The target is the ribonucleases P/MRP protein subunit POP7 of Saccharomyces cerevisiae.

Target sequence: MALKKNTHNKSTKRVTKHPSLKTLTHKQIHTTIFVKSTTPYVSALKRINKFLDSVHKQGSSYVAVLGMGKAVEKTLALGCHFQDQKNKKIEVYTKTIEVLDEVITEGQADIDMESDVEDDDKETQLKKRAVSGVELRIYV

Starting antibody Fv, numbered sequentially along each chain: VH: QVQLVQSGAEVKKPGASVKVSCKAFGYTFTLYFIHWVRQAPGQGLEWVGWIFPGFGITNYAQKFQGRVTMTRDTSISTAYMELSRLRSDDTAVYYCARFDVYKHALVIWGQGTMVTVSS VL: DIQMTQSPSSVSASVGDRVTIACRASESINSEVNWYQQRPGKAPQLLIYAASNLQSGVPSRFSGSGSGTDFTLTINSLQPEDFATYYCQQHYTLERTFGGGTKLEIK

Folding the sequences together gives this model.
């Protein structure tokens, strides 16, 4: 029949729950760098260099650099910088990981200041989503 | 002096494959993504995907998954895009372009390669 | 998949005119929009990146603005070489999408 206008329905927001990276060992914490899409390129370069300077003290021969989703392009560019400009051995691994999105249907569309909707009326669903990424290993 | 020079026009029958080349000049080929963008006659621009020549890593638009393959030969600074199982709506000019990671934009473009698919 | 809607699809204008071209994203994309110019028979060329930054060599009569979902390209004092098709392009996602284009024709 007629198109229903969803005026009382809340818009769907995707709140991504990243996989826990807190399971890193002490060694991995000091030898692994995560690059976000918002990470400045120069800041990432400086941090990688800093980690390379100390990675032997952690018992590792390489620094791991991880870039997921939108960060893939920046991460690959960083890898080539160290390979071509710094003459480092680089290994690249592609990754696909599942992340759990908490899909919350809530008062985003509910603009009524006199909300009589209980907090338990929010709908929360866990949905799996595959996220592509890369891991660089930059050897000393 | 930086430029991308593409292979010449191609005429193909439906069901065939086409491989377009994009040769890079004046810069270090392995340091920059190459994107592929196509334009059907009288139509707008459509992103096909990218390759990062330094590591051969690729990313394709969902529409082209399973039909497109992007490769490169770093010894001759050349990127390739191969499109298989061609159909008439693949008729387009195919551009390669160099990506600038700081600007997140396609700054240097090849001249385009016309691919015509007709029976 | 983020859709980019350009308007108008075409516009007729005279040399010296001011023209504004709009681009709307289907969801908020911060300022992650580029603008390209394509002259007839030529490859596209970057005009503006990150919504408002002019690419090197682009005349100052071009400007871009906007954030979120609504973006504009403005050409002040149109010149003969500006008669071309203009495309917005989002890079908020890995899969890039272009607007449908706005053809600027001489009146």
């Amino acid at each position: 029949m007629a198109l229903k206008k969803n005026t009382h329905n809340k818009s769907t927001k995707r709140v991504t729950k990243h996989p826990s990276l807190k399971t890193l060992t002490h060694k991995q914490i000091h030898t692994t760098i995560f690059v976000k899409s918002t990470t400045p390129y120069v800041s990432a370069l400086k941090r990688i260099n800093k980690f390379l300077d100390s990675v032997h003290k952690q018992g590792s021969s390489y620094v791991a650099v991880l870039g997921m989703g939108k960060a893939v392009e920046k991460t690959l560019a960083l890898g080539c910088h160290f390979q071509d400009q710094k003459n480092k051995k680089i290994e690249v691994y592609t990754k696909t990981i599942e992340v759990l999105d908490e899909v919350i249907t809530e008062g985003q569309a509910d603009i009524d200041m006199e909300s009589d909707v209980e907090d338990d009326d929010k709908e929360t669903q866990l949905k799996k989503r595959a996220v592509s990424g890369v891991e660089l290993r930059i050897y000393v | 002096q930086v430029q991308l020079v593409q292979s010449g026009a191609e005429v193909k029958k439906p069901g065939a494959s086409v491989k377009v080349s994009c040769k890079a000049f004046g810069y270090t080929f392995t340091l920059y993504f190459i994107h592929w963008v196509r334009q059907a006659p009288g139509q707008g621009l459509e992103w096909v995907g990218w390759i990062f020549p330094g590591f051969g890593i690729t990313n394709y638009a969902q529409k082209f998954q399973g039909r497109v393959t992007m490769t490169r030969d770093t010894s001759i600074s050349t990127a390739y895009m191969e499109l298989s199982r061609l159909r008439s709506d693949d008729t387009a000019v195919y551009y390669c372009a160099r990506f600038d990671v700081y600007k997140h934009a396609l700054v240097i473009w090849g001249q385009g390669t016309m691919v015509t698919v007709s029976s | 998949d983020i859709q980019m809607t350009q308007s108008p699809s075409s516009v007729s204008a005279s040399v010296g005119d001011r023209v504004t071209i709009a681009c709307r994203a289907s969801e908020s994309i911060n300022s992650e929009v580029n603008w390209y110019q394509q002259r007839p028979g030529k490859a596209p060329q970057l005009l503006i990146y990150a919504a408002s930054n002019l690419q090197s060599g682009v005349p100052s009569r071009f400007s871009g603005s906007g954030s979120g979902t609504d973006f504009t390209l403005t050409i002040n004092s149109l010149q003969p070489e500006d008669f071309a098709t203009y495309y917005c392009q989002q890079h908020y996602t890995l899969e890039r999408t272009f607007g449908g284009g706005t053809k600027l024709e001489i009146k």

All structures and effects on binding described here are computed, and none has been tested experimentally.

With heavy p.Phe55Leu/p.Tyr102Gly, predicted binding goes down. In the starting design, heavy Phe55 in CDR-H2 covers a largely nonpolar patch formed by target Leu76, Gly79, Cys80, Ile90 and Val92, while heavy Tyr102 in CDR-H3 rests against target Tyr41. The variant cannot be placed reliably on the target. Losing either ring could cost packing, but their effects cannot be separated.

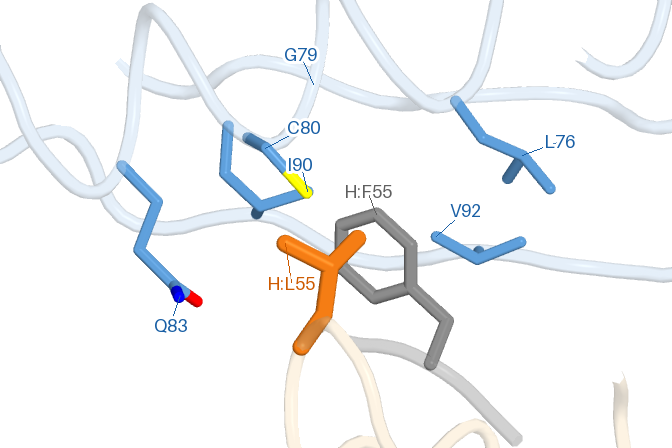
Heavy p.Phe55Leu, with the old side chain in gray, the new in orange, and target Leu76, Gly79, Cys80, Gln83, Ile90 and Val92 in blue. Only one of the repeated predictions is pictured each time, with dashes for its possible hydrogen bonds; the discussion ignores those that don't recur across predictions.

Relative to the parent sequence, still the starting design, light p.Arg96His makes the modelled interaction weaker. Light Arg96 in CDR-L3 forms a salt bridge with target Glu73. No dependable structure emerges for the variant, but histidine, shorter and mostly uncharged, is probably a poor partner for that carboxylate.

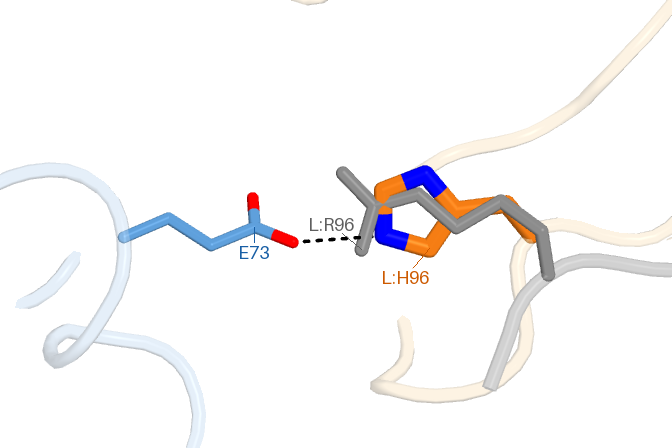
Light p.Arg96His beside target Glu73.

The heavy p.Phe33Leu/light p.Leu94Ser variant is predicted to bind less strongly than the parent sequence. Heavy Phe33 in CDR-H1 lies against target Glu73 and Leu76, and light Leu94 in CDR-L3 against target Gly69 and Lys70. Both swaps reduce nonpolar surface, which may explain the loss, although the new arrangement is uncertain.

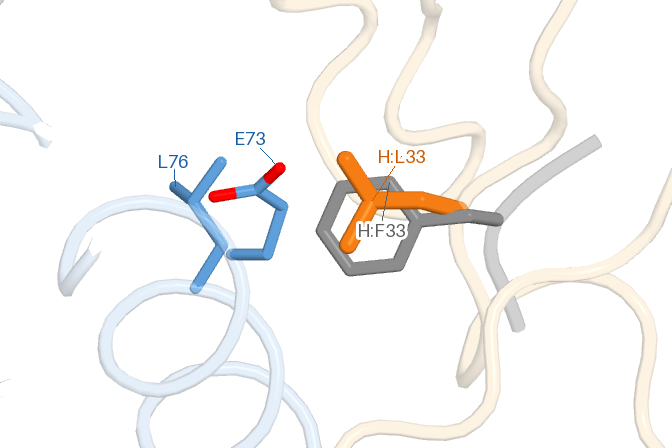
Heavy p.Phe33Leu with target Glu73 and Leu76.

When heavy p.Tyr102Asp/light p.Glu32Asp is applied, binding is expected to strengthen. Heavy Asp102 keeps the contact with target Tyr41, hydrogen bonds to its backbone, meets target Pro40 and forms a salt bridge with target Lys74. Light Asp32 in CDR-L1 preserves the salt bridge to target Lys70. The antibody also shifts, bringing heavy Val101 to target Tyr41 and heavy His104 to target Ser37, while heavy Leu31 leaves target Asp84. The new polar contacts are a plausible cause, though neither swap is tested alone. Both enter the parent sequence.

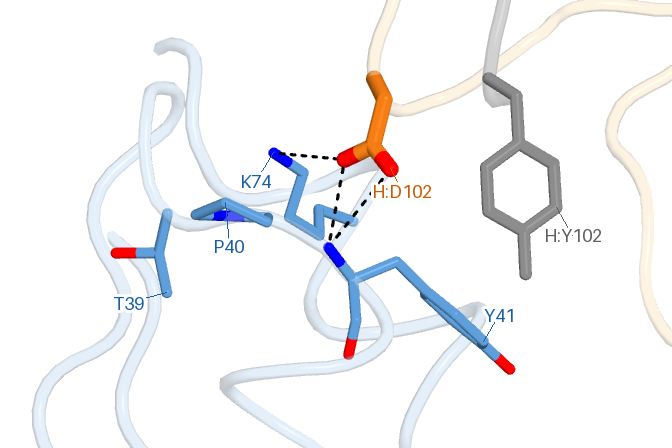
Heavy p.Tyr102Asp among target Thr39, Pro40, Tyr41 and Lys74.

According to the structural model, heavy p.Phe55Gln greatly decreases binding. The parent's ring lies over target Leu76, Gly79, Cys80 and Val92, and the variant has no trustworthy placement. This single swap suggests that a flexible, polar amide cannot replace an aromatic face on that patch.

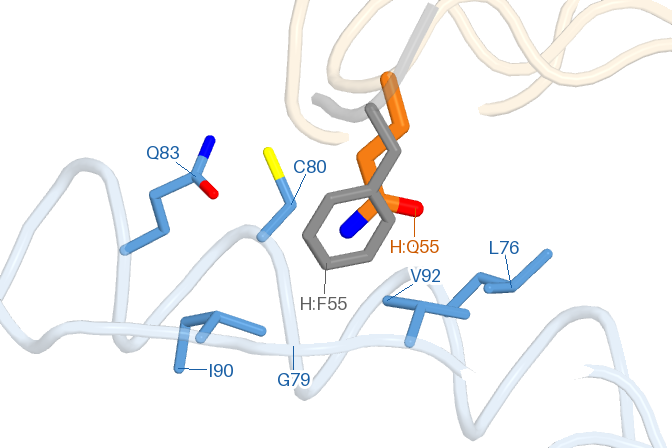
Heavy p.Phe55Gln with target Leu76, Gly79, Cys80 and Val92.

For heavy p.Phe52Met/p.Gly54Lys, we would expect weaker binding than for the parent sequence. In CDR-H2, methionine retains the contacts of heavy Phe52 with target Leu76 and Cys80 but loses target Ala77. Heavy Lys54 packs against target Cys80 and Gln83, which glycine only grazes, and forms a salt bridge with target Asp84. However, heavy Phe55 loses target Leu76, and heavy Asp102 loses target Pro40 and its hydrogen bond to the target backbone. These disturbances may outweigh the added charge pair.

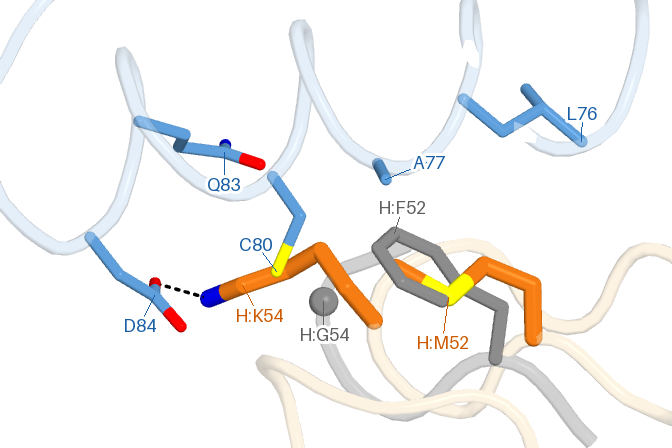
Heavy p.Phe52Met/p.Gly54Lys with target Leu76, Ala77, Cys80, Gln83 and Asp84.

With heavy p.Phe55Ile/light p.Tyr92Asp, computed binding goes down. Heavy Ile55 contacts target Leu3 instead of the nonpolar patch, and heavy Ile57 loses target Leu76. In CDR-L3, light position 92 exchanges a hydrogen bond to target Arg14 for a salt bridge with target Lys70. Vacating the patch seems the likelier cost, although this step does not isolate it.

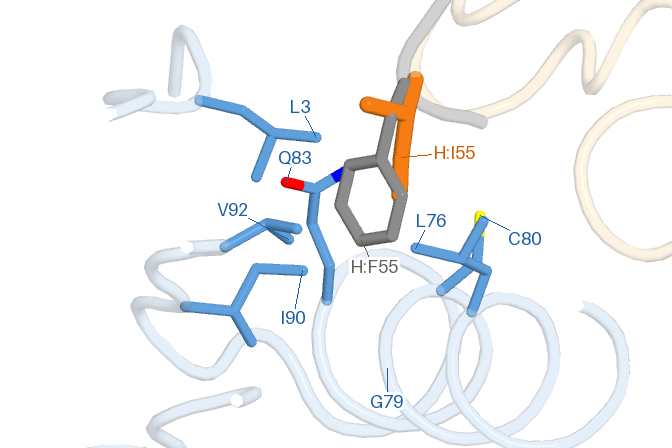
Heavy p.Phe55Ile with target Leu3, Leu76, Gly79, Cys80 and Val92.

Relative to the parent sequence, heavy p.Phe99Tyr makes the predicted interaction neither appreciably stronger nor weaker. Either ring at this CDR-H3 position rests on target Glu73. Heavy Val101 gains contact with that glutamate and light Thr69 hydrogen bonds to target Lys10, but light Arg24 approaches the same lysine's like charge, heavy Trp50 loses its hold on target Glu73, and heavy Ile57 leaves target Leu76. These changes perhaps cancel, and the swap is not retained.

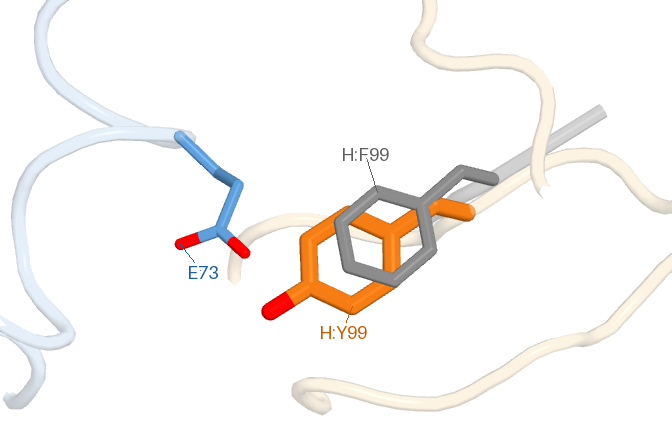
Heavy p.Phe99Tyr beside target Glu73.

The heavy p.His104Asn variant is predicted to bind far less strongly than the parent sequence. Heavy His104 in CDR-H3 sits against target Ser37 and hydrogen bonds to its backbone. Asparagine may fit this part of the loop poorly, but without a reliable model of the complex the cause remains open.

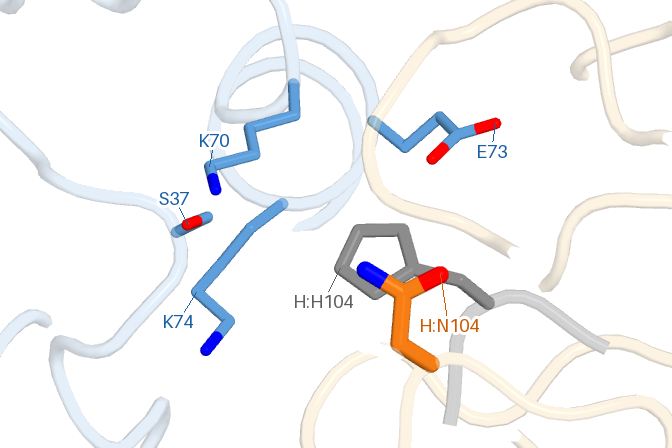
Heavy p.His104Asn with target Ser37, Lys70, Glu73 and Lys74.

When light p.Tyr92Ser is applied, modelled binding strengthens slightly. The tyrosine's hydrogen bond to target Arg14 disappears, and serine merely brushes target Lys70, so the contacts do not explain the gain. The swap is carried forward.

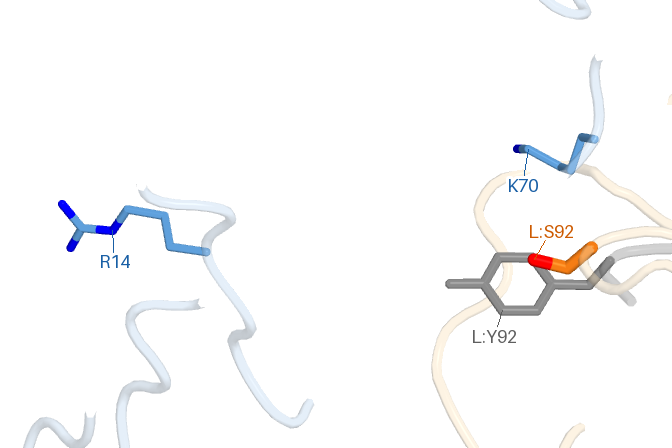
Light p.Tyr92Ser with target Arg14 and Lys70.

According to the model, light p.Ser28Tyr/p.Leu94Lys decreases binding. Light Ser28 in CDR-L1 has no consistent partner, whereas tyrosine lies along target Thr12, Lys13 and Arg14, with a backbone hydrogen bond to the last. Light Glu27 also pairs with that arginine. Light Lys94, however, loses leucine's marginal contact with target Gly69 and Glu73, and heavy Ile57 leaves target Leu76. The contacts offer no clear explanation, but they show that adding interactions need not improve the prediction.

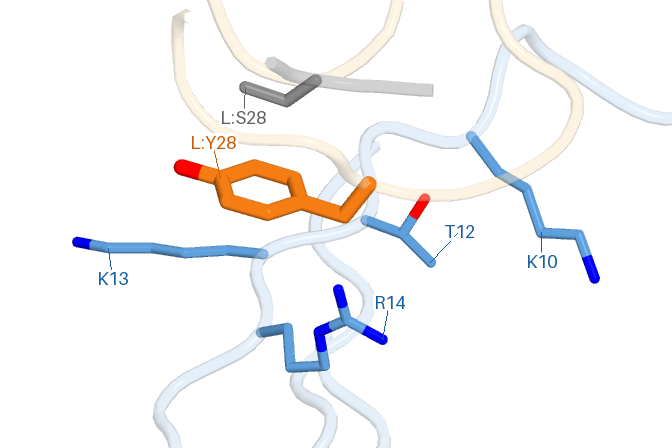
Light p.Ser28Tyr with target Lys10, Thr12, Lys13 and Arg14.

For heavy p.Phe55Leu/p.Val101Ile, we would expect much weaker binding than for the parent sequence. There, heavy Phe55 covers the nonpolar patch, including target Ile90, and heavy Val101 fits against target Tyr41 and Lys74. The variant's position is unresolved. Leucine may underfill the first site, isoleucine may crowd the second, or both.

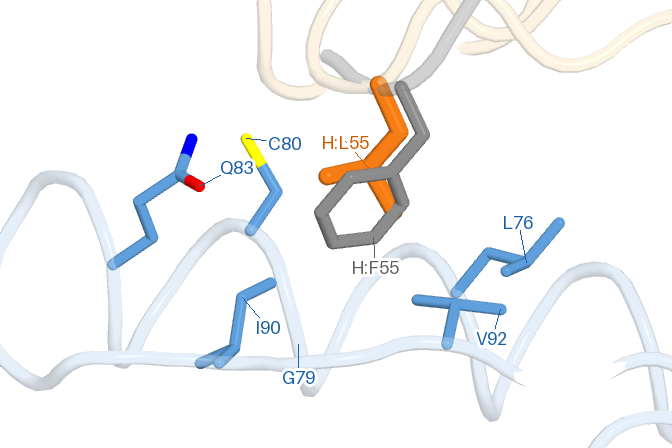
Heavy p.Phe55Leu with target Leu76, Gly79, Cys80, Ile90 and Val92.

With heavy p.Phe55Leu/p.Asp102Tyr, predicted binding falls sharply. This step removes both the ring over the patch and the carboxylate that engages target Lys74 and the backbone of target Tyr41. No credible complex is obtained, and either loss could contribute.

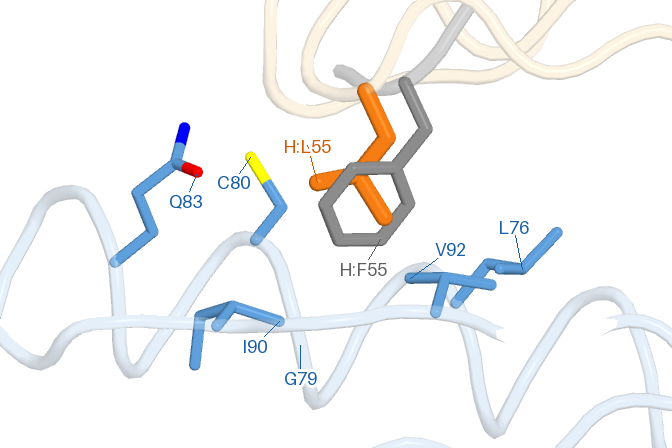
Heavy p.Phe55Leu shown with target Leu76, Cys80, Gln83, Ile90 and Val92.

Relative to the parent sequence, heavy p.Phe52Val/p.His104Gln makes the computed interaction far stronger. Valine only skims target Leu76 and Cys80, where phenylalanine packs against these and target Ala77. Glutamine gives up target Ser37 for faint contact with target Lys70 and Glu73, so the Ser37 hydrogen bond appears dispensable. The new packing and bonding lie elsewhere: heavy Phe33 reaches target Ala77, heavy Trp50 reaches target Leu76, and the heavy Gly54 backbone hydrogen bonds to target Gln83. A smaller residue at heavy position 52 may let CDR-H2 settle closer, but neither swap can be credited alone. Both join the parent sequence.

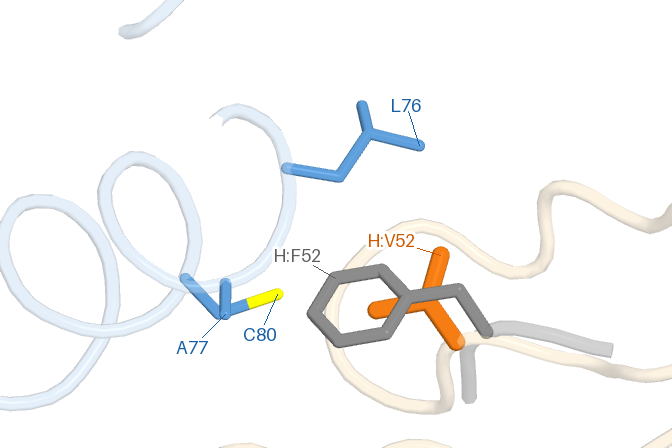
Heavy p.Phe52Val with target Leu76, Ala77 and Cys80.

The heavy p.Val52Leu variant is predicted to bind slightly more strongly than the parent sequence. The longer leucine turns valine's glancing contacts with target Leu76 and Cys80 into firm packing. In exchange, heavy Phe33, Trp50 and Ile57 lose target Ala77, Leu76 and Val92, respectively, which may limit the benefit. The swap is retained.

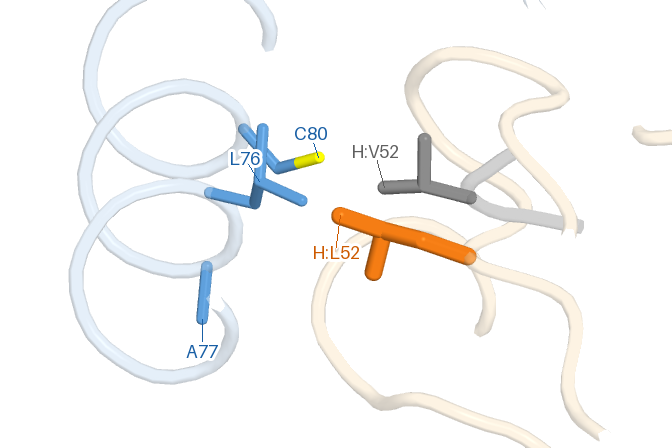
Heavy p.Val52Leu with target Leu76, Ala77 and Cys80.

The best design overall carries heavy p.Phe52Leu/p.Tyr102Asp/p.His104Gln and light p.Glu32Asp/p.Tyr92Ser. It is predicted to bind far more strongly than the starting design, and its interface is modelled with confidence.

Its sequence is: VH: QVQLVQSGAEVKKPGASVKVSCKAFGYTFTLYFIHWVRQAPGQGLEWVGWILPGFGITNYAQKFQGRVTMTRDTSISTAYMELSRLRSDDTAVYYCARFDVDKQALVIWGQGTMVTVSS VL: DIQMTQSPSSVSASVGDRVTIACRASESINSDVNWYQQRPGKAPQLLIYAASNLQSGVPSRFSGSGSGTDFTLTINSLQPEDFATYYCQQHSTLERTFGGGTKLEIK

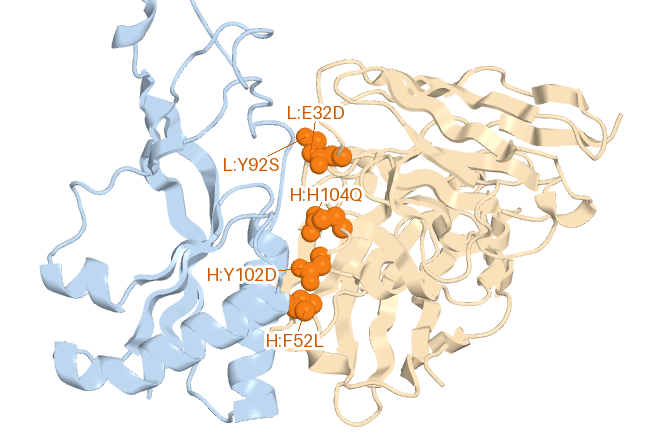
The whole final complex, with the target in pale blue, the antibody in pale orange and the side chains that differ from the start as orange spheres.

Against POP7, the predictions favor nonpolar cover for the helical surface around target Leu76 and Cys80 and the neighbouring strand residues Ile90 and Val92. Phenylalanine is preferred at heavy position 55: every variant replacing it fares worse, although only glutamine is tested alone. At heavy position 52, leucine is slightly preferred to valine, with heavy Phe33 and Ile57 completing the packing on target Leu76.

Beside this patch, the predictions favor complementary charges: light Arg96 for target Glu73, an acidic residue at light position 32 for target Lys70, and heavy Asp102 for target Lys74 and the Tyr41 backbone. A small serine suffices at light position 92. Glutamine is compatible with heavy position 104, at least alongside a smaller residue at heavy position 52.

The predictions argue against asparagine at heavy position 104, histidine at light position 96, and peripheral contacts or salt bridges gained while packing on target Leu76 is lost.